Q: The target is Replicative helicase inhibitor G39P N-terminal domain-containing protein, from Bacilli.

Target sequence: MTREEVIQVFKVIAYAYSQFEVSSEKVNVWHKFLKDQNPATVMMKVERHIATEKFPPTIAEITEIKPKKSITQIQHEKMLAEHRAALERERSQ

Starting binder: SILEMYLREAKRLRKEAEKPDADLEEVRIKIQLVIFNLRQISKAQARRRGKPDPRAEELFERQFPISLNDSLSKREKDLKLVDLIEEIIAELN

The two are predicted to dock like this:
Amino acid sequence: MTREEVIQVFKVIAYAYSQFEVSSEKVNVWHKFLKDQNPATVMMKVERHIATEKFPPTIAEITEIKPKKSITQIQHEKMLAEHRAALERERSQ
Amino acid sequence: SILEMYLREAKRLRKEAEKPDADLEEVRIKIQLVIFNLRQISKAQARRRGKPDPRAEELFERQFPISLNDSLSKREKDLKLVDLIEEIIAELN
């Protein structure tokens, strides 16, 4: 996202939440963490948040989470999948 | 009238922002609430006329050049936003 796109997001949030402060400093902080994000996805998450939440969104709530599974999580998921497959094999003869 | 109430509130907020020990962030939140409510009043006036009127959104967006102006201190921003409130009230009368 560009800095100007972050400003457009801020305007949308400000339309919905009177307590949301717009400042150049805040735009710079949000831009730093949003620069690699898709602007259409971020705006969609903002609009969804406005429909359901009483308070303005945080950066984390509108960021597309790029899953970085740890080696442990990958191994755990693999073991669960193998266990499930084994059970399905036993059920189906 | 409700516009007279907001004019009195604008005068109160100006005095508060001029204090050397003002909580300028708290004053800013109250300023933003007034601007938010003036937008709603503009929308209600347009509905009574039976015609769509983009003026409410235009009035609301005048705050962003002030809020995003890096050349202004927090106090200068608050004071210019109060000036904007008074200007908006005059246009809604």
């Amino acid at each position: 996202m560009t800095r100007e796109e972050v400003i457009q997001v801020f305007k949308v949030i400000a339309y919905a939440y009177s307590q949301f402060e717009v400042s150049s400093e805040k735009v710079n902080v949000w831009h730093k963490f949003l620069k690699d994000q898709n602007p259409a996805t971020v705006m969609m998450k903002v609009e969804r948040h406005i429909a359901t939440e009483k308070f303005p969104p945080t950066i984390a709530e509108i960021t597309e989470i790029k899953p970085k599974k740890s080696i442990t999580q990958i191994q755990h998921e693999k073991m669960l999948a193998e266990h499930r497959a084994a059970l399905e094999r036993e059920r189906s003869q | 009238s409700i516009l007279e109430m907001y004019l009195r509130e604008a005068k109160r907020l100006r005095k508060e922002a001029e204090k050397p020990d003002a909580d300028l962030e708290e004053v800013r939140i109250k300023i933003q609430l007034v601007i938010f409510n003036l937008r709603q009043i503009s929308k209600a006036q347009a509905r009574r006329r039976g015609k769509p009127d983009p003026r409410a959104e235009e009035l609301f967006e005048r705050q962003f050049p002030i809020s995003l102006n890096d050349s202004l201190s927090k106090r200068e921003k608050d004071l210019k936003l109060v000036d904007l409130i008074e200007e908006i009230i005059a246009e809604l009368n």

A: All structures and outcomes here are computed predictions, with no experimental measurements behind them.

Q: Round one mutates the binder from I to Q at position 29, R to Y at 39 and F to E at 64. On the target, I29 grazes S18, R39 lies against Y15 and hydrogen-bonds to its backbone, and F64 covers K11, A14 and V22. What happens?

A: Predicted binding is weaker, and the binder cannot be placed reliably, so the starting design stays. A charge on the largely nonpolar patch under F64 is a plausible cause, though the mutations are not separated.

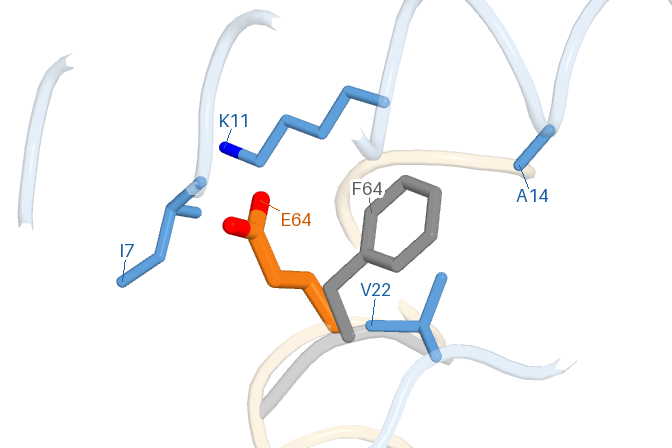
F to E at binder position 64, overlaid on the earlier pose, with the old side chain gray, the new one orange and target I7, K11, A14 and V22 blue. Throughout, dashed lines are the polar contacts of just the one model drawn; only those that persist from model to model count as bonds in the text.

Q: Next come F to Q at position 36, E to V at 61 and S to Y at 67. F36 rests on target A16 and S18, E61 touches and hydrogen-bonds to Y15, and S67 meets V22.

A: Computed binding goes down sharply, with no dependable arrangement of the complex. Valine cannot make the glutamate's hydrogen bond and tyrosine may crowd target V22, but any of the three could be responsible.

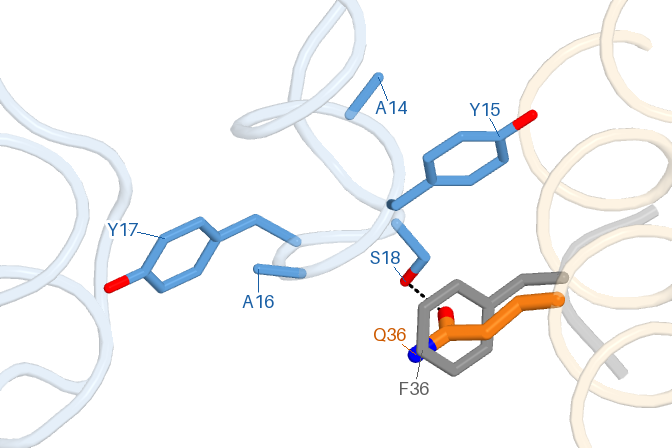
F to Q at binder position 36, near target A16 and S18.

Q: What about R to H at position 39 alone, replacing the second-helix arginine that contacts target Y15 and its backbone?

A: Predicted binding is stronger, making this the best design so far. H39 stays against Y15 without the backbone hydrogen bond. A compact ring may suit the tyrosine better than a long, flexible, charged side chain.

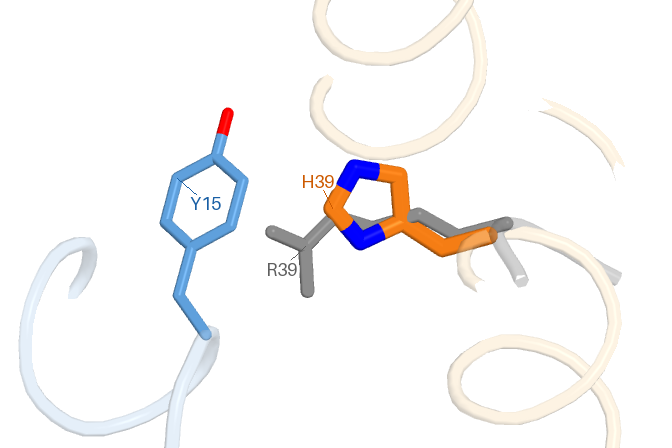
R to H at binder position 39, beside target Y15.

Q: With H39 in place, round four makes F to H at position 36, where the ring lies on target A16 and S18.

A: Predicted binding is reduced, and the mutation is dropped. H36 keeps S18 but loses A16, suggesting that the smaller, more polar ring covers this spot less well in this design.

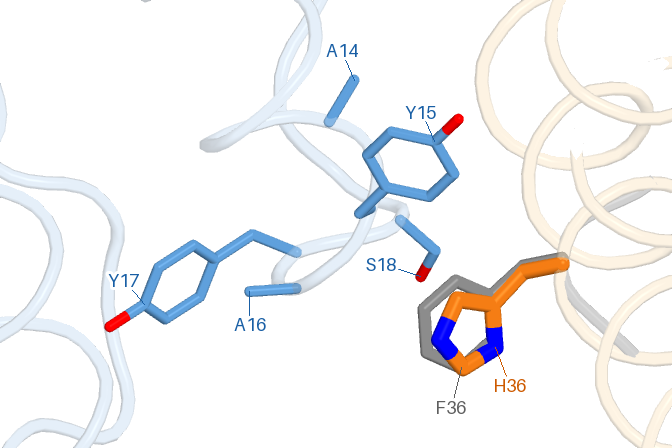
F to H at binder position 36, with target A14 through S18.

Q: In the binder's third helix, E57 and E61 both touch target Y15, and E61 hydrogen-bonds to it. How does E to M at positions 57 and 61 fare?

A: Predicted binding is much weaker, and the binder's position becomes uncertain. Methionine offers a greasy surface but no carboxylate, so losing the polar pairing with Y15 may be the cost.

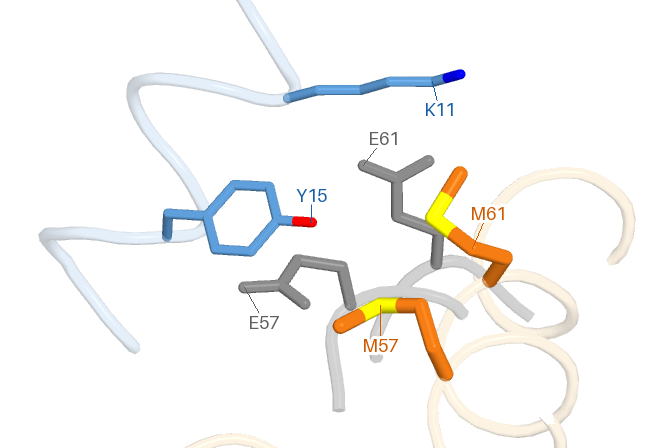
E to M at binder positions 57 and 61, overlaid on the earlier pose near target K11 and Y15.

Q: Round six combines R to L at position 28, F to K at 60 and E to A at 61. R28 brushes target V22, F60 sits against A14 and Y15, and E61 bonds to Y15.

A: Computed binding goes down steeply, leaving no trustworthy model of the complex. The binder gives up both an aromatic neighbor and a hydrogen-bond partner for target Y15, and either loss could matter.

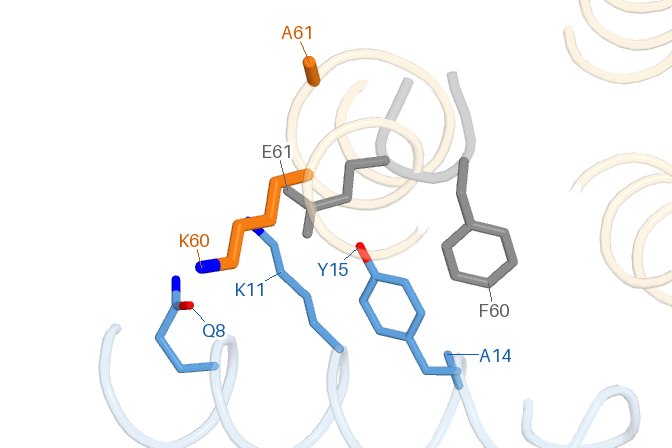
F to K at binder position 60 and E to A at 61, overlaid on the earlier pose with target K11, A14 and Y15.

Q: What follows from E to Q at position 57, E to S at 61 and L to F at 68? Both glutamates contact target Y15. L68 nestles against I7, V22 and S23, and its backbone hydrogen-bonds to S24.

A: Predicted binding is greatly reduced, and how the proteins meet is unresolved. Serine may be too short to reach target Y15, or phenylalanine too bulky for the leucine's niche.

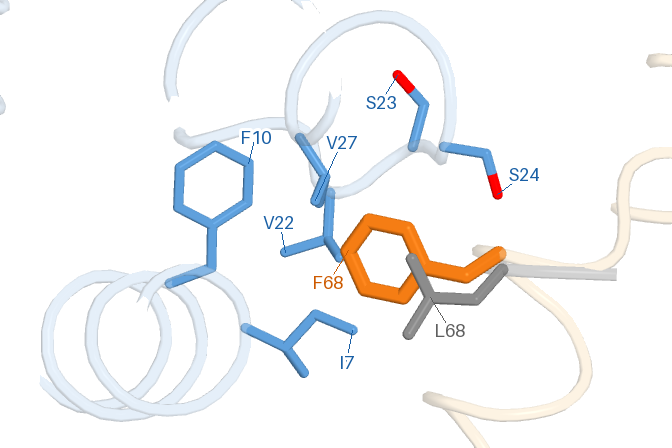
L to F at binder position 68, overlaid on the earlier pose among target I7, V22, S23 and S24.

Q: Round eight has L to Y at position 33, F to M at 36 and E to V at 61. L33 only skims target S18, F36 covers A16 and S18, and E61 pairs with Y15.

A: Predicted binding is far weaker, with no reliable placement. Every variant lacking E61 so far has fared badly, though always with other mutations present.

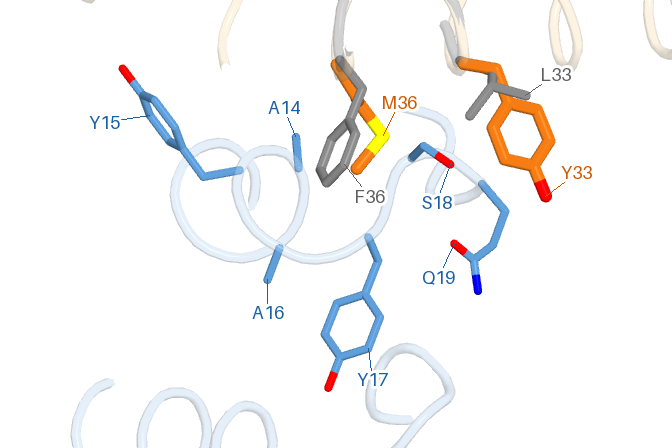
L to Y at binder position 33 and F to M at 36, overlaid on the earlier pose beside target A16, S18 and Q19.

Q: And L to F at position 33 with F to I at 36, the residues next to target S18 and, for F36, A16?

A: Computed binding goes down a long way, and the docking is again uncertain. Both positions stay hydrophobic, so shape may be the issue: extra bulk at 33, or a branched side chain replacing a flat ring at 36.

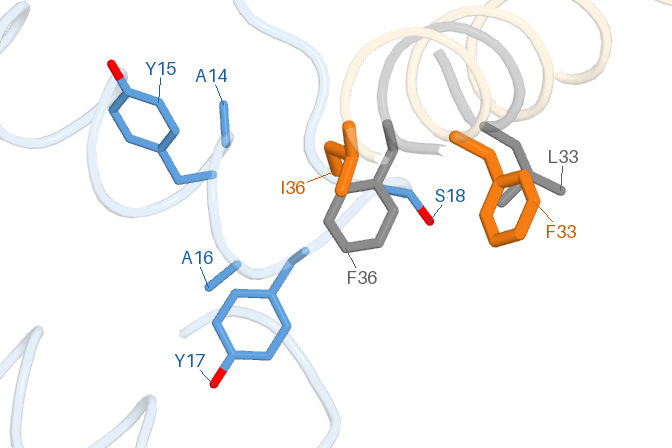
L to F at binder position 33 and F to I at 36, near target A16 and S18.

Q: Round ten is F to W at position 64, enlarging the ring over target K11, A14 and V22.

A: Predicted binding is reduced, so F64 stays. W64 keeps those neighbors and also touches and hydrogen-bonds to Y15, while binder F36 picks up target Y17. However, binder Q32 loses its bond to the S18 backbone, E57 leaves Y15 and F60 leaves A14. The larger ring seems to gain contacts at its neighbors' expense.

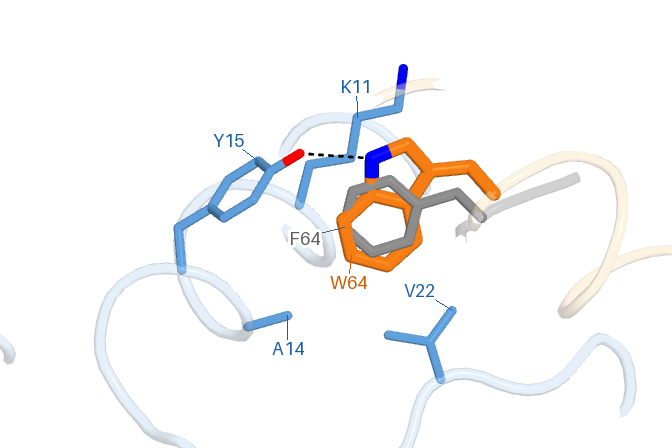
F to W at binder position 64, with target K11, A14, Y15 and V22.

Q: Now come I to Q at position 29 and S to A at 67. In the best design so far, I29 has no lasting target contact and S67 touches target V22.

A: Computed binding goes up, and both mutations are carried forward. Q29 lies against target Q19 and hydrogen-bonds to its backbone, A67 keeps V22, and binder R28 now meets target E21. An amide suits exposed loop backbone, and alanine suits both a helix and a nonpolar neighbor, so either could help.

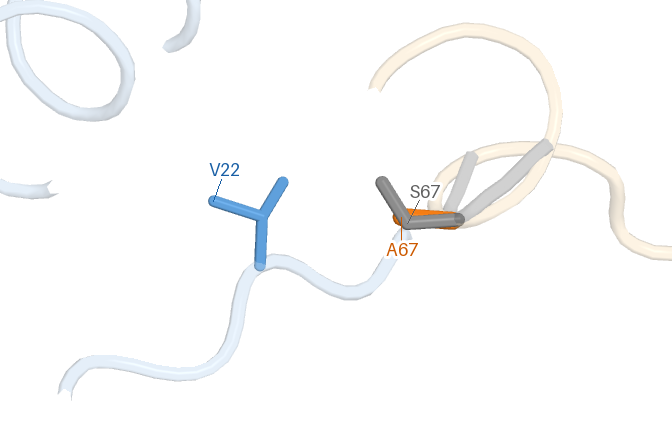
S to A at binder position 67, beside target V22.

Q: On this new background, what does F to H at position 36 do? F36 still rests on target A16 and S18.

A: Predicted binding is weaker, and the mutation is set aside. H36 touches S18 and hydrogen-bonds to the Y15 backbone, but loses A16. Binder E57 and E61 also stop nestling against Y15, and F60 leaves A14. The new bond apparently does not offset these losses here.

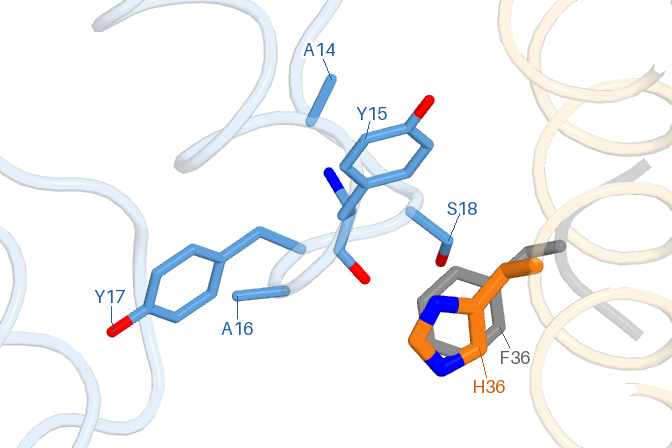
F to H at binder position 36, near target Y15, A16 and S18.

Q: Round thirteen makes L to G at position 68, where the leucine fits against target I7, V22 and S23.

A: Predicted binding is drastically reduced, and no convincing complex emerges. Glycine removes the side chain and tends to loosen helices, so the leucine probably serves as a hydrophobic anchor.

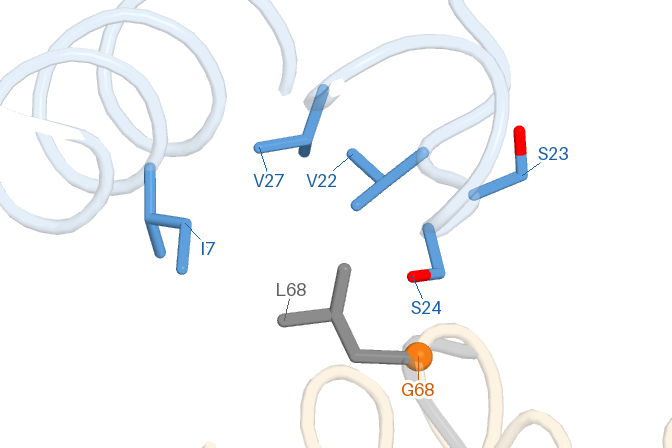
L to G at binder position 68, overlaid on the earlier pose with target I7, V22 and S23.

Q: How about E to R at position 61 alone, replacing the side chain that touches and hydrogen-bonds to target Y15?

A: Computed binding goes down heavily. R61 only grazes Y15, which binder F64 now touches. Binder R28 loses target E21 and its bond to the V22 backbone, and Q32 loses its bond to the F20 backbone. A positive charge near target K11 may be unwelcome, but the neutral replacements also fared badly in combination, pointing to the glutamate's own interactions.

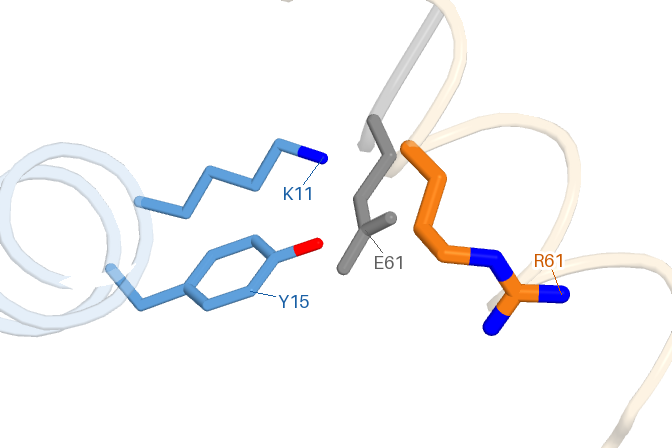
E to R at binder position 61, beside target K11 and Y15.

Q: Next is Q to Y at position 32. This glutamine hydrogen-bonds to the backbone of target S18 and F20.

A: Predicted binding is weaker, so Q32 is retained. Y32 leans on target E21 without those bonds, and binder R28 loses its salt bridge to E21 and its bond to the V22 backbone. Binder F36 and F64 gain Y15, and E61 forms a salt bridge with K11, seemingly too little compensation. An amide can both donate and accept hydrogen bonds, which probably suits this loop.

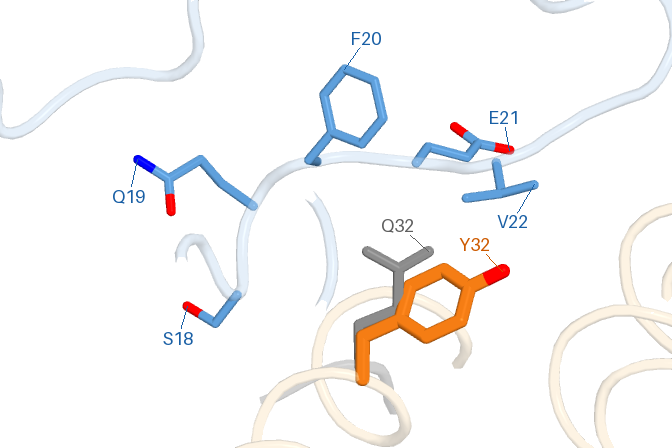
Q to Y at binder position 32, along target S18 through V22.

Q: Round sixteen brings F to H at position 36, A to L at 56 and R to K at 75. F36 covers target A16 and S18, while A56 and R75 make no persistent target contact.

A: Predicted binding is improved, and all three are kept. H36 again touches S18 and bonds to the Y15 backbone, while L56 and K75 stay off the target. Binder E61 gains a salt bridge with K11 and F64 reaches Y15, although E25 comes near the like-charged target E21 and the round-twelve losses at E57, F60 and E61 recur. Since H36 alone was unfavorable, one or both of its companions make the difference, perhaps through the binder's own fold. The contacts do not show how.

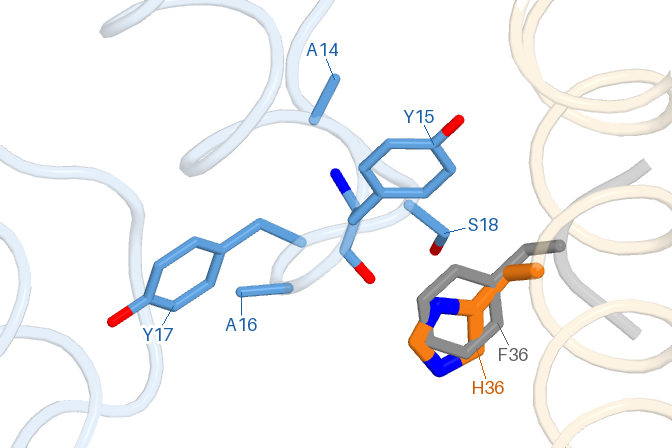
F to H at binder position 36, shown with target Y15, A16 and S18.

Q: Which design is best overall?

A: The round-sixteen design, carrying Q29, H36, H39, L56, A67 and K75. Its predicted binding is far stronger than at the start, and its interface is modelled with confidence.

Final binder: SILEMYLREAKRLRKEAEKPDADLEEVRQKIQLVIHNLHQISKAQARRRGKPDPRLEELFERQFPIALNDSLSKKEKDLKLVDLIEEIIAELN

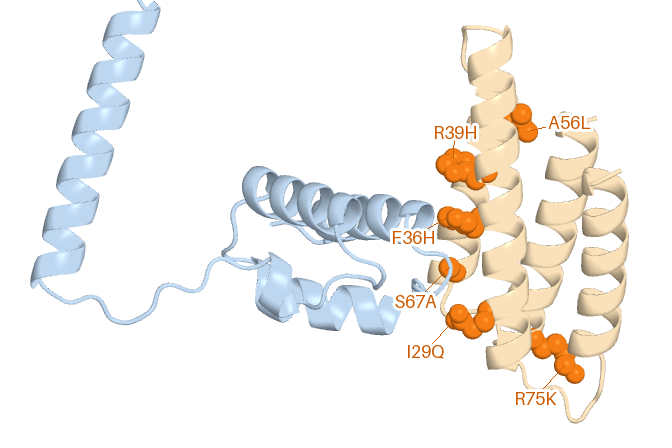
The final complex, with the target pale blue, the binder pale orange and side chains that differ from the start as orange spheres.

Q: What does this target want from a binder?

A: The predictions favor surrounding target Y15 with rings, at binder H39, F60 and F64, and with a glutamate at 61 that hydrogen-bonds to it and pairs with K11. They favor a fitted nonpolar surface over target I7, A14 and V22, supplied by F64, A67 and L68.

Along the target's loop, they favor polar partners: an amide at binder position 32 for the S18 and F20 backbone, and R28 opposite E21. Binder D70 adds a hydrogen bond to target S24. At position 36 they favor a flat ring, with histidine coming out ahead only alongside L56 and K75.

The changes to avoid are replacing binder E61, stripping the side chain from L68, enlarging F64 to tryptophan and trading Q32 for tyrosine. In these models, new contacts often fail to pay when they disturb those already in place.